The starting design is a nanobody that lies against a helical face of Alba, a DNA/RNA-binding protein from a Candidatus Bathyarchaeota archaeon. All structures here, and every gain or loss in binding, are computed rather than measured.

Target sequence: MGSQLDTIKVGKKEVWAYVTACITSFNSGCKELTIRARGDAISKAVDVVNSLERSFLKKIDIKDIKISSDELEDGDKKIWKSAIEIRIAIS

Starting nanobody: EVQLVESGGGLVQAGGSLRLFCAASGFIRDVYSDAWLRQAPGKRREWVALIIGGGLLIYADSVKDRFTISRDNAKNTVSLQMNSLKPEDTAIYFCARDLSDTELLWGQGTQVTVSS

Modelled complex:
């Protein structure tokens, strides 16, 4: 049973850790993943997808890219952060 | 305390080979992945080889077919065999380990210098 809801949130770890997470999910039977990132992590999320396309043995299809602006709390204040959601699949 | 220690770096001529070793000490369980990375002067640190799960091997395009990552579970070591070395492979090489949801473990690095 594949999952359309598998999401990898890109945060403080390096690219290779998220590449690991993606490949682990695909090898467990997942067919699609959503890669999410905010702010400075957006570039890293793109690097993760590019690394998969170059290095993973299975073909990676980018199904959708969405951008948004997320409202987050920083202590007692609200801030806005740019966000990206990249939906990828193996074929 | 868990530590990673690299060894095997040095000076080698282009076309030559080196084998790097990464020894892990302390308590080791559920490992998501082991990695070798490198950082050349003035460049970002980049991963070059991964062992994912129980044995899936993934290589960066720049080292594919020249580098081989392997793990010896009995000795708790991870190795990187580097063949057909080029001056462009000159870098500090780091081993790293991802232990589930914890922070990454890093070695201190070992210098590899490839002369023409």
């Amino acid at each position: 049973m594949g999952s359309q809801l598998d999401t990898i949130k890109v945060g403080k770890k390096e690219v290779w850790a998220y590449v690991t997470a993606c490949i682990t999910s695909f090898n467990s039977g997942c067919k699609e993943l959503t890669i999410r990132a905010r702010g400075d992590a957006i570039s890293k999320a793109v690097d993760v997808v590019n690394s998969l396309e170059r290095s993973f043995l299975k073909k990676i299809d980018i199904k959708d890219i969405k951008i948004s602006s997320d409202e987050l709390e920083d202590g007692d204040k609200k801030i806005w952060k740019s966000a990206i959601e990249i939906r990828i699949a193996i074929s | 305390e868990v530590q990673l220690v690299e060894s095997g770096g040095g000076l080698v001529q282009a076309g030559g080979s080196l084998r790097l070793f990464c020894a892990a000490s302390g308590f080791i369980r559920d490992v998501y992945s082991d990695a070798w990375l490198r950082q050349a002067p003035g460049k970002r640190r980049e991963w070059v080889a991964l062992i994912i799960g129980g044995g899936l091997l993934i290589y960066a395009d720049s080292v594919k077919d020249r580098f081989t990552i392997s793990r010896d579970n009995a000795k708790n070591t991870v190795s990187l065999q580097m063949n057909s070395l080029k001056p462009e492979d000159t870098a500090i090489y780091f081993c790293a380990r991802d232990l589930s949801d914890t922070e990454l473990l890093w070695g201190q690095g070992t210098q590899v210098t490839v002369s023409s």

Residues are numbered sequentially along each chain, without an antibody numbering scheme, and every edit is to the nanobody. Its A35, L37, W47, L50, A96, D98 and L104 surround target W16. On one side, CDR3 meets target K13 and framework R45 forms a salt bridge with target E14. On the other, CDR1 and CDR2 reach target T20, I23 and S55.

## Design 1: CDR3

The edits are D98->Y and L104->S. D98 forms a salt bridge with target K13, L104 rests against that lysine, and both touch target W16. Predicted affinity decreases relative to the start, and the model finds no reliable pose. Giving up a charge pair and a nonpolar contact together may be responsible.

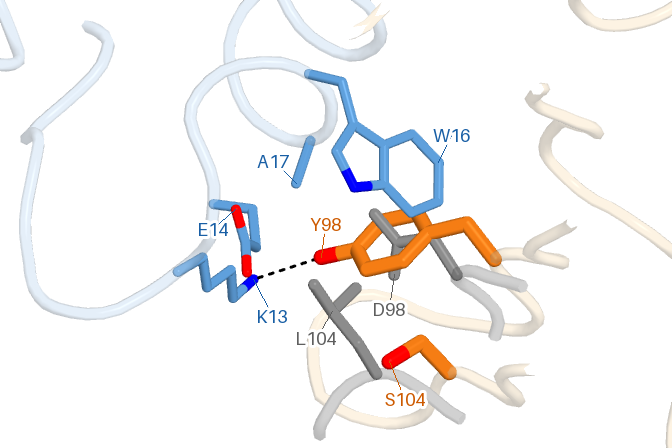
D98->Y and L104->S near target K13, E14, W16 and A17, with old side chains gray, new ones orange and target residues blue. In every panel, a dashed line is a polar contact in that particular model; some don't hold up in repeat predictions, and the text doesn't count them.

## Design 2: CDR1 and CDR3

This design combines Y32->F, S100->V and L104->R. Y32 grazes target T20, S100 has no lasting contact, and L104 lies against target K13 and W16. It scores far below the start and cannot be placed with confidence. An arginine beside the target's lysine could cause repulsion, although the other edits may contribute.

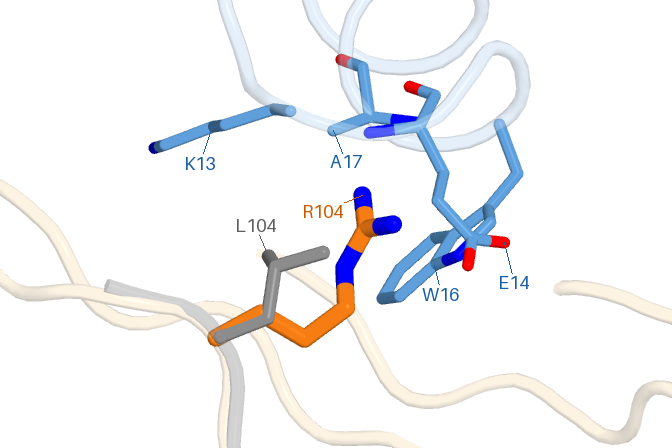
L104->R, laid onto the starting pose, near target K13, E14, W16 and A17.

## Design 3: CDR2

L50->P alters a residue that leans on target W16, and Y59->R one whose backbone hydrogen-bonds to target S55. Predicted binding is greatly reduced, with no dependable pose. Proline lacks a backbone NH and restricts the chain's shape, so it may distort the strand supporting CDR2.

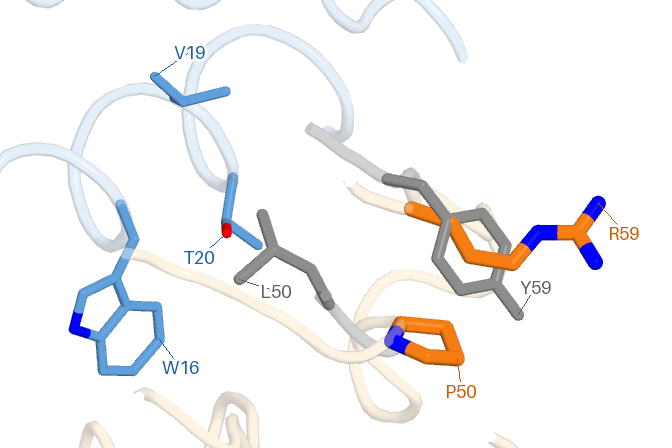
L50->P and Y59->R, with target W16, V19 and T20.

## Design 4: CDR2 and CDR3

Next come I52->L, D98->L and T102->G. I52 sits against target T20 and I23, while D98's salt bridge and T102's backbone hydrogen bond both engage target K13. This is expected to be a weaker binder than the start, and its placement is uncertain. Leucine cannot pair with lysine's charge, and glycine may loosen the loop.

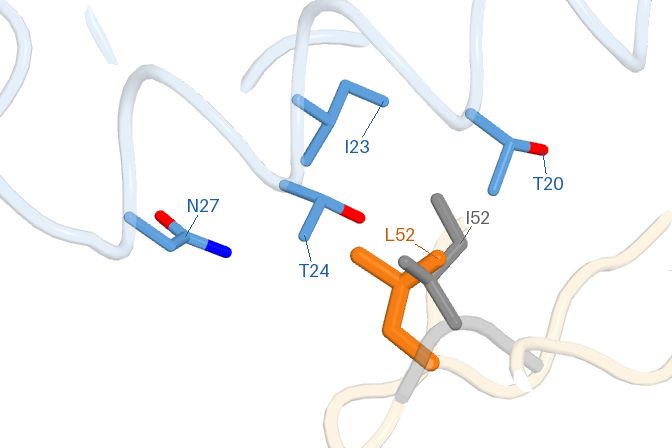
I52->L beside target T20, I23, T24 and N27.

## Design 5: CDR2 and CDR3

The edits are L56->Y, R97->K and S100->G. L56 only brushes target I23 and N27, R97 grazes target W16, and S100 makes no stable contact. Predicted affinity increases, making this the best design so far, and all three edits carry forward.

Y56 now lies against target I23, F56 and L57, while K97 and G100 make only glancing contacts. Nanobody W106 also reaches target W16, though I58 loses target I23. The aromatic ring plausibly covers a hydrophobic patch that leucine hardly reached, but its contribution is not isolated.

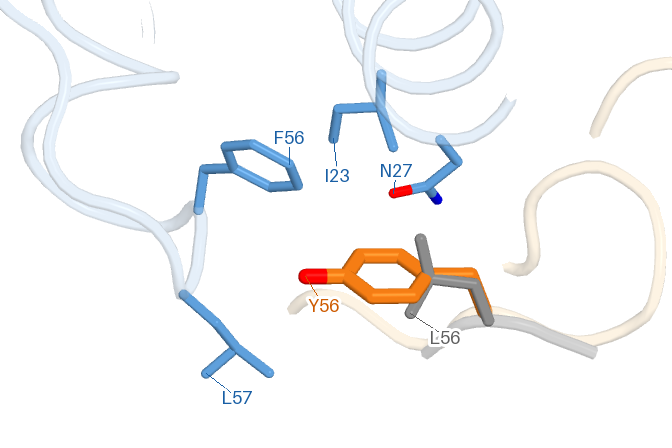
L56->Y beside target I23, N27, F56 and L57.

## Design 6: CDR1 and CDR2

A35->F enlarges a residue touching target W16, and Y56->W enlarges the ring against target I23, F56 and L57. The result is far inferior to design 5 by the score and has no trustworthy pose. Phenylalanine may crowd the target's tryptophan, or the larger ring at 56 may fit poorly.

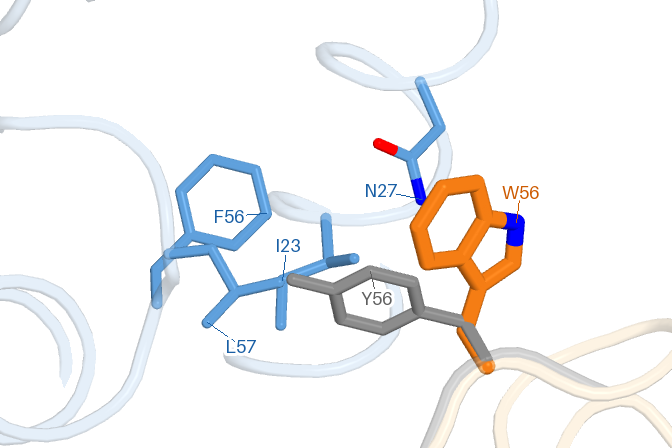
Y56->W, laid onto design 5's pose, near target I23, N27, F56 and L57.

## Design 7: CDR1 and CDR3

Y32->D changes a residue that skims target T20, and L104->N one resting on target K13 and W16. Predicted binding is improved over design 5. Both edits are kept, and this becomes the best design so far.

D32 still skims target T20, and N104 retains leucine's partners. Elsewhere, W47 gains a hydrogen bond to target S51 and D98 reaches target A17. In this model, G100's backbone bonds to target K13, I58 again touches target I23, and Y56 keeps target I23 and F56 but not L57. Asparagine is close to leucine in size and may better suit the charged surroundings, though the contacts do not reveal which edit helps.

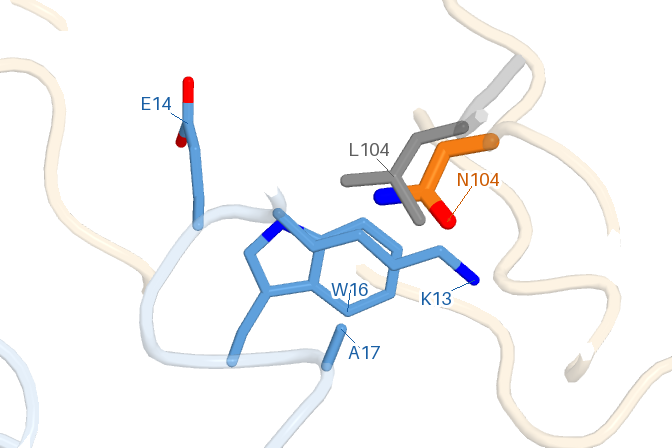
L104->N near target K13, E14, W16 and A17.

## Design 8: CDR2 and CDR3

Y56->R replaces the ring on target I23 and F56, while K97->R restores the original residue at a position grazing target W16. Predicted affinity falls sharply from design 7, and no clear pose emerges. Since R97 was compatible with the starting pose, the likelier cause is a charge placed against the hydrophobic patch.

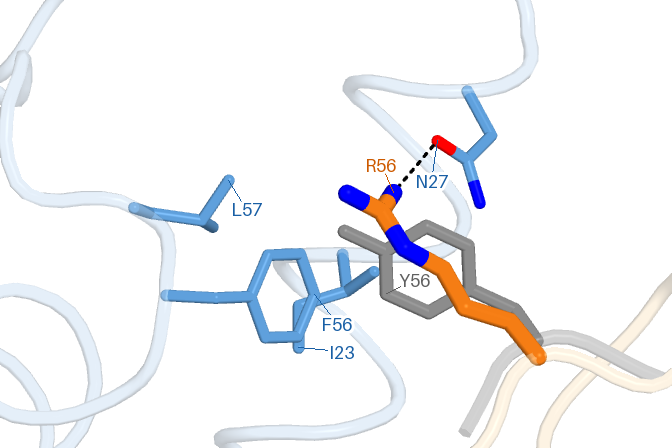
Y56->R near target I23, N27, F56 and L57.

## Design 9: CDR1 and CDR3

S33->D is paired with the reversion N104->L. S33 touches and hydrogen-bonds to target T20, and N104 contacts target K13 and W16. The design scores well below design 7.

L104 keeps those contacts, but D33 hardly reaches target T20. The hydrogen bonds to target S51 and S55 disappear, as does D98's contact with target A17. Leucine was tolerated earlier, so suspicion falls mainly on aspartate, whose charge may be costly to bury in serine's place.

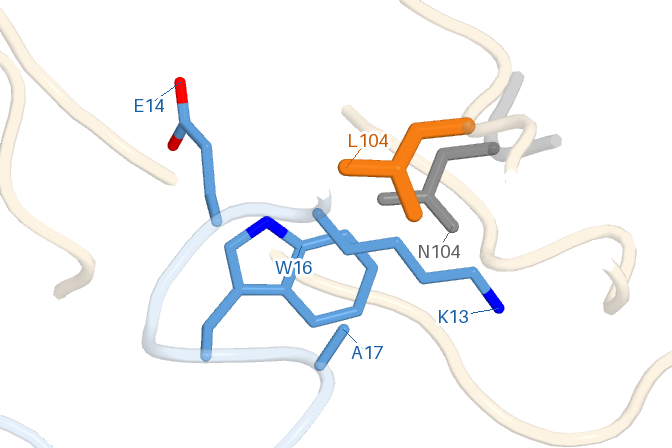
N104->L near target K13, E14, W16 and A17.

## Design 10: CDR1 and CDR2

Here the edits are S33->L, Y56->M and Y59->W. The old residues supply the hydrogen bond to target T20, the ring on target I23 and F56, and the backbone bond to target S55, respectively. A much weaker binder than design 7 is expected, and the pose is unresolved. Leucine has no hydroxyl and methionine no flat ring, so either loss could matter.

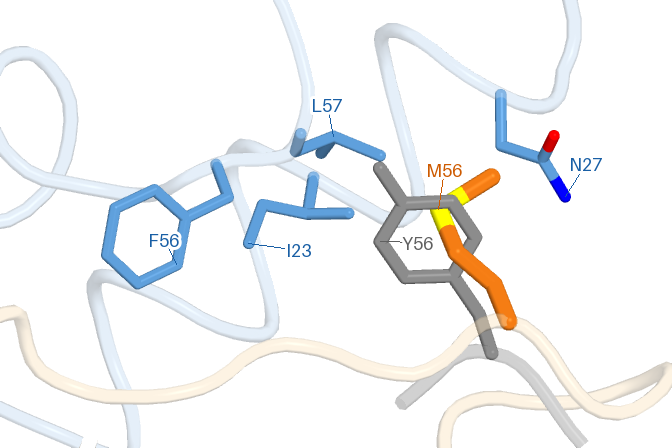
Y56->M near target I23, N27, F56 and L57.

## Design 11: CDR1 and CDR2

R29->V and V31->T change residues with no persistent target contact, and Y56->T changes the one covering target I23 and F56. Predicted binding is greatly reduced against design 7.

V29 and T31 remain unengaged, and T56 merely brushes target N27. W47's bond to target S51 and D98's contact with target A17 are also lost. Threonine appears too short for the patch, supporting a role for the tyrosine ring, although CDR1's shape could have changed too.

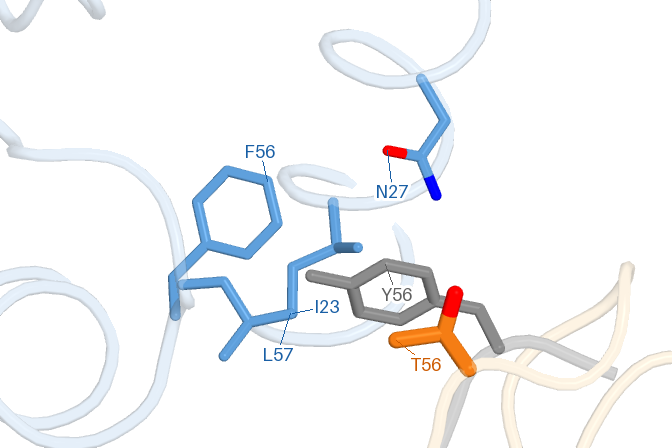
Y56->T near target I23, N27, F56 and L57.

## Design 12: CDR2

The edits are L50->T and I52->D. L50 lies against target W16, and I52 against target T20 and I23. By the score this is far inferior to design 7, with no convincing pose. Shorter, polar side chains probably cover this largely nonpolar surface poorly, and aspartate has no evident charge partner there.

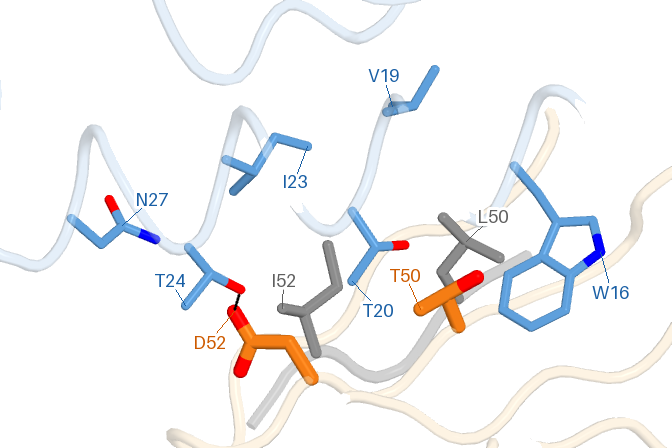
L50->T and I52->D, with target W16, V19, T20, I23, T24 and N27.

## Design 13: CDR2 and CDR3

I58->P replaces a contact with target I23 and S55. D98->Y replaces the residue that pairs with target K13 and touches target W16 and A17. Predicted affinity decreases steeply relative to design 7.

Y98 hydrogen-bonds to target K13 and lies against target W16, A17 and T20, but P58 scarcely reaches isoleucine's partners. W47 trades target S55 for V15, nanobody D61 meets target R54, and N104 leaves target K13. The added contacts apparently cannot offset the lost salt bridge, the disturbance of CDR2, or both.

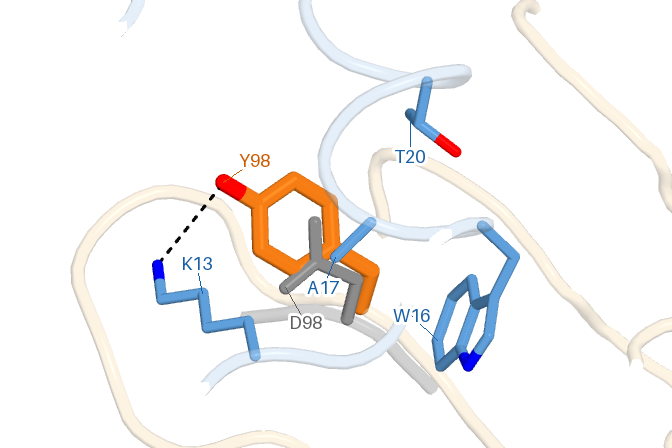
D98->Y beside target K13, W16, A17 and T20.

## Design 14: CDR2

I58->D and Y59->W alter neighbours, the first resting on target I23 and S55, the second bonding to S55 through its backbone. The pair scores far below design 7 and yields no reliable placement. A charge beside the target's isoleucine is probably unfavorable, and tryptophan might displace the backbone.

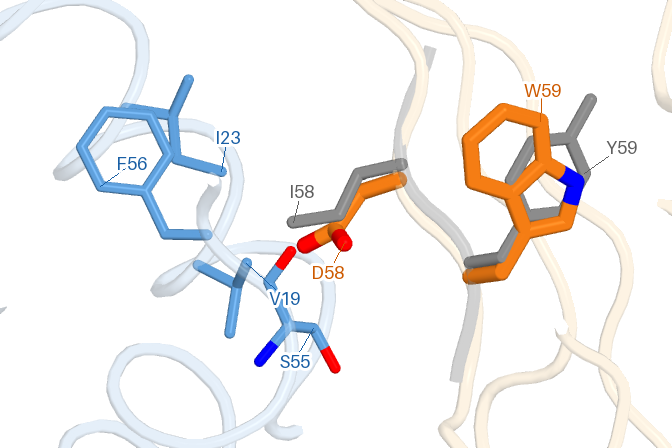
I58->D and Y59->W, laid onto design 7's pose, near target V19, I23, S55 and F56.

## Design 15: All three CDRs

This design carries A35->L, Y59->I and A96->V. Both alanines touch target W16, and Y59's backbone bonds to target S55. It is expected to bind much more weakly than design 7, and the model cannot settle on a pose. As in design 6, added bulk may fill space that the target's tryptophan needs, though the edit at 59 complicates that reading.

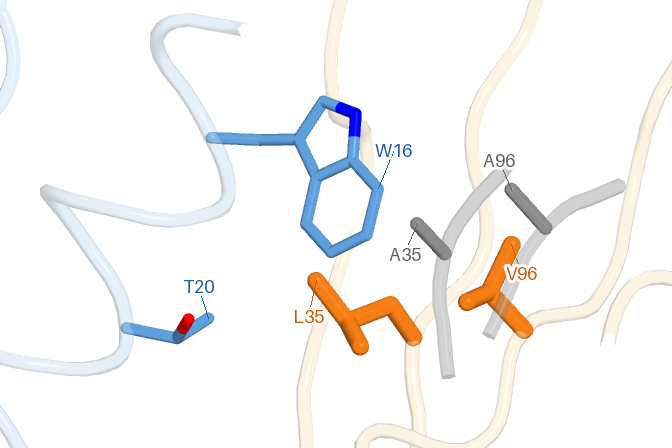
A35->L and A96->V near target W16 and T20.

## Design 16: CDR2 and CDR3

The edits are Y59->E, G100->V and T102->V. Each old residue makes a backbone hydrogen bond, Y59 to target S55 and the others to target K13. Predicted binding drops far below that of design 7.

The nanobody shifts, and none of the new residues holds a steady contact. S33 leaves target T20, and W47 loses its bond to target S51. Side chains influence backbone shape, so valine may disfavor the turn that reaches the lysine.

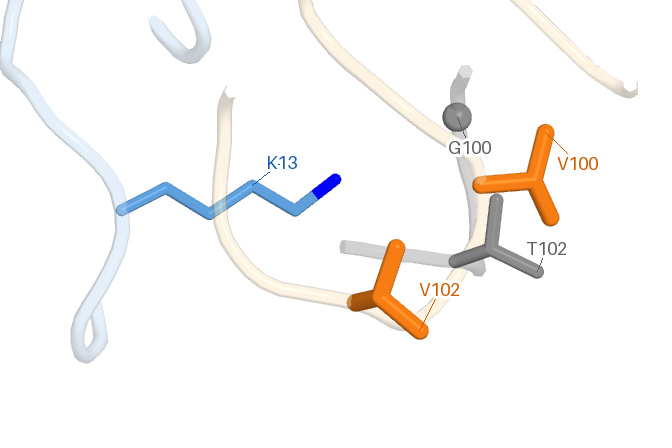
G100->V and T102->V near target K13.

## Design 17: CDR3

D98->Q and G100->W both change partners of target K13, the first a salt bridge and the second a backbone hydrogen bond. D98 also touches target W16 and A17. Predicted affinity is much lower than for design 7.

Q98 retains only target W16, and W100 finds no stable partner. N104 loses target K13, and W47's bond to target S51 disappears. Removing the charge while enlarging the loop residue seems to release the lysine.

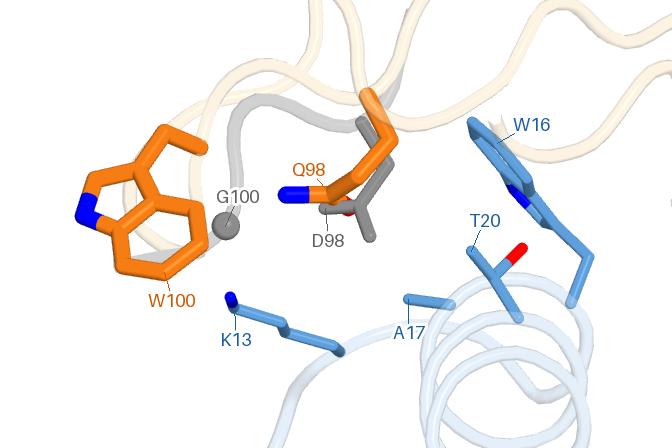
D98->Q and G100->W, with target K13, W16, A17 and T20.

## What the predictions favor

Design 7 is the best overall, carrying Y32->D, L56->Y, R97->K, S100->G and L104->N. It scores far above the start, with moderate confidence in its modelled interface.

Its sequence: EVQLVESGGGLVQAGGSLRLFCAASGFIRDVDSDAWLRQAPGKRREWVALIIGGGYLIYADSVKDRFTISRDNAKNTVSLQMNSLKPEDTAIYFCAKDLGDTENLWGQGTQVTVSS

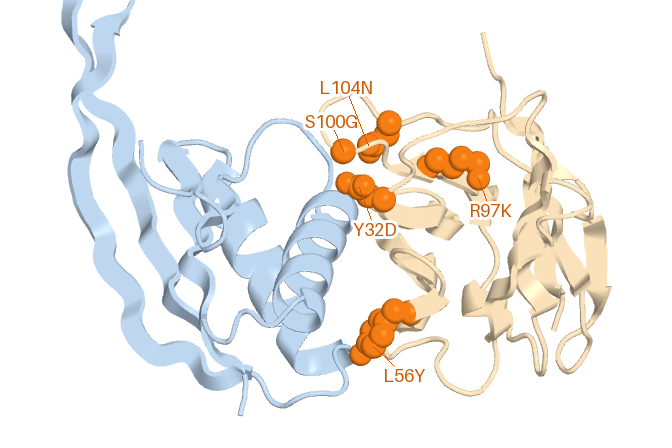
The whole complex, with the target pale blue, the nanobody pale orange and side chains that differ from the start as orange spheres.

Because edits always came in groups, individual preferences are inferences. The predictions favor enclosing target W16 with small A35 and A96 and hydrophobic L37, W47, L50 and W106. Toward target I23, they favor nonpolar I52 and I58, plus a tyrosine at 56 that also reaches target F56.

Around target K13, they favor a negative charge at 98, a compact polar residue at 104, and G100 and T102 presenting their backbones. The preferred design also pairs R45 with target E14 and keeps hydrogen bonds from S33, W47 and Y59's backbone to target T20, S51 and S55, respectively.

The predictions argue against extra bulk at 35, 96 or 100, proline in CDR2, charges at 33 or against the hydrophobic patch, and giving up the salt bridge to target K13.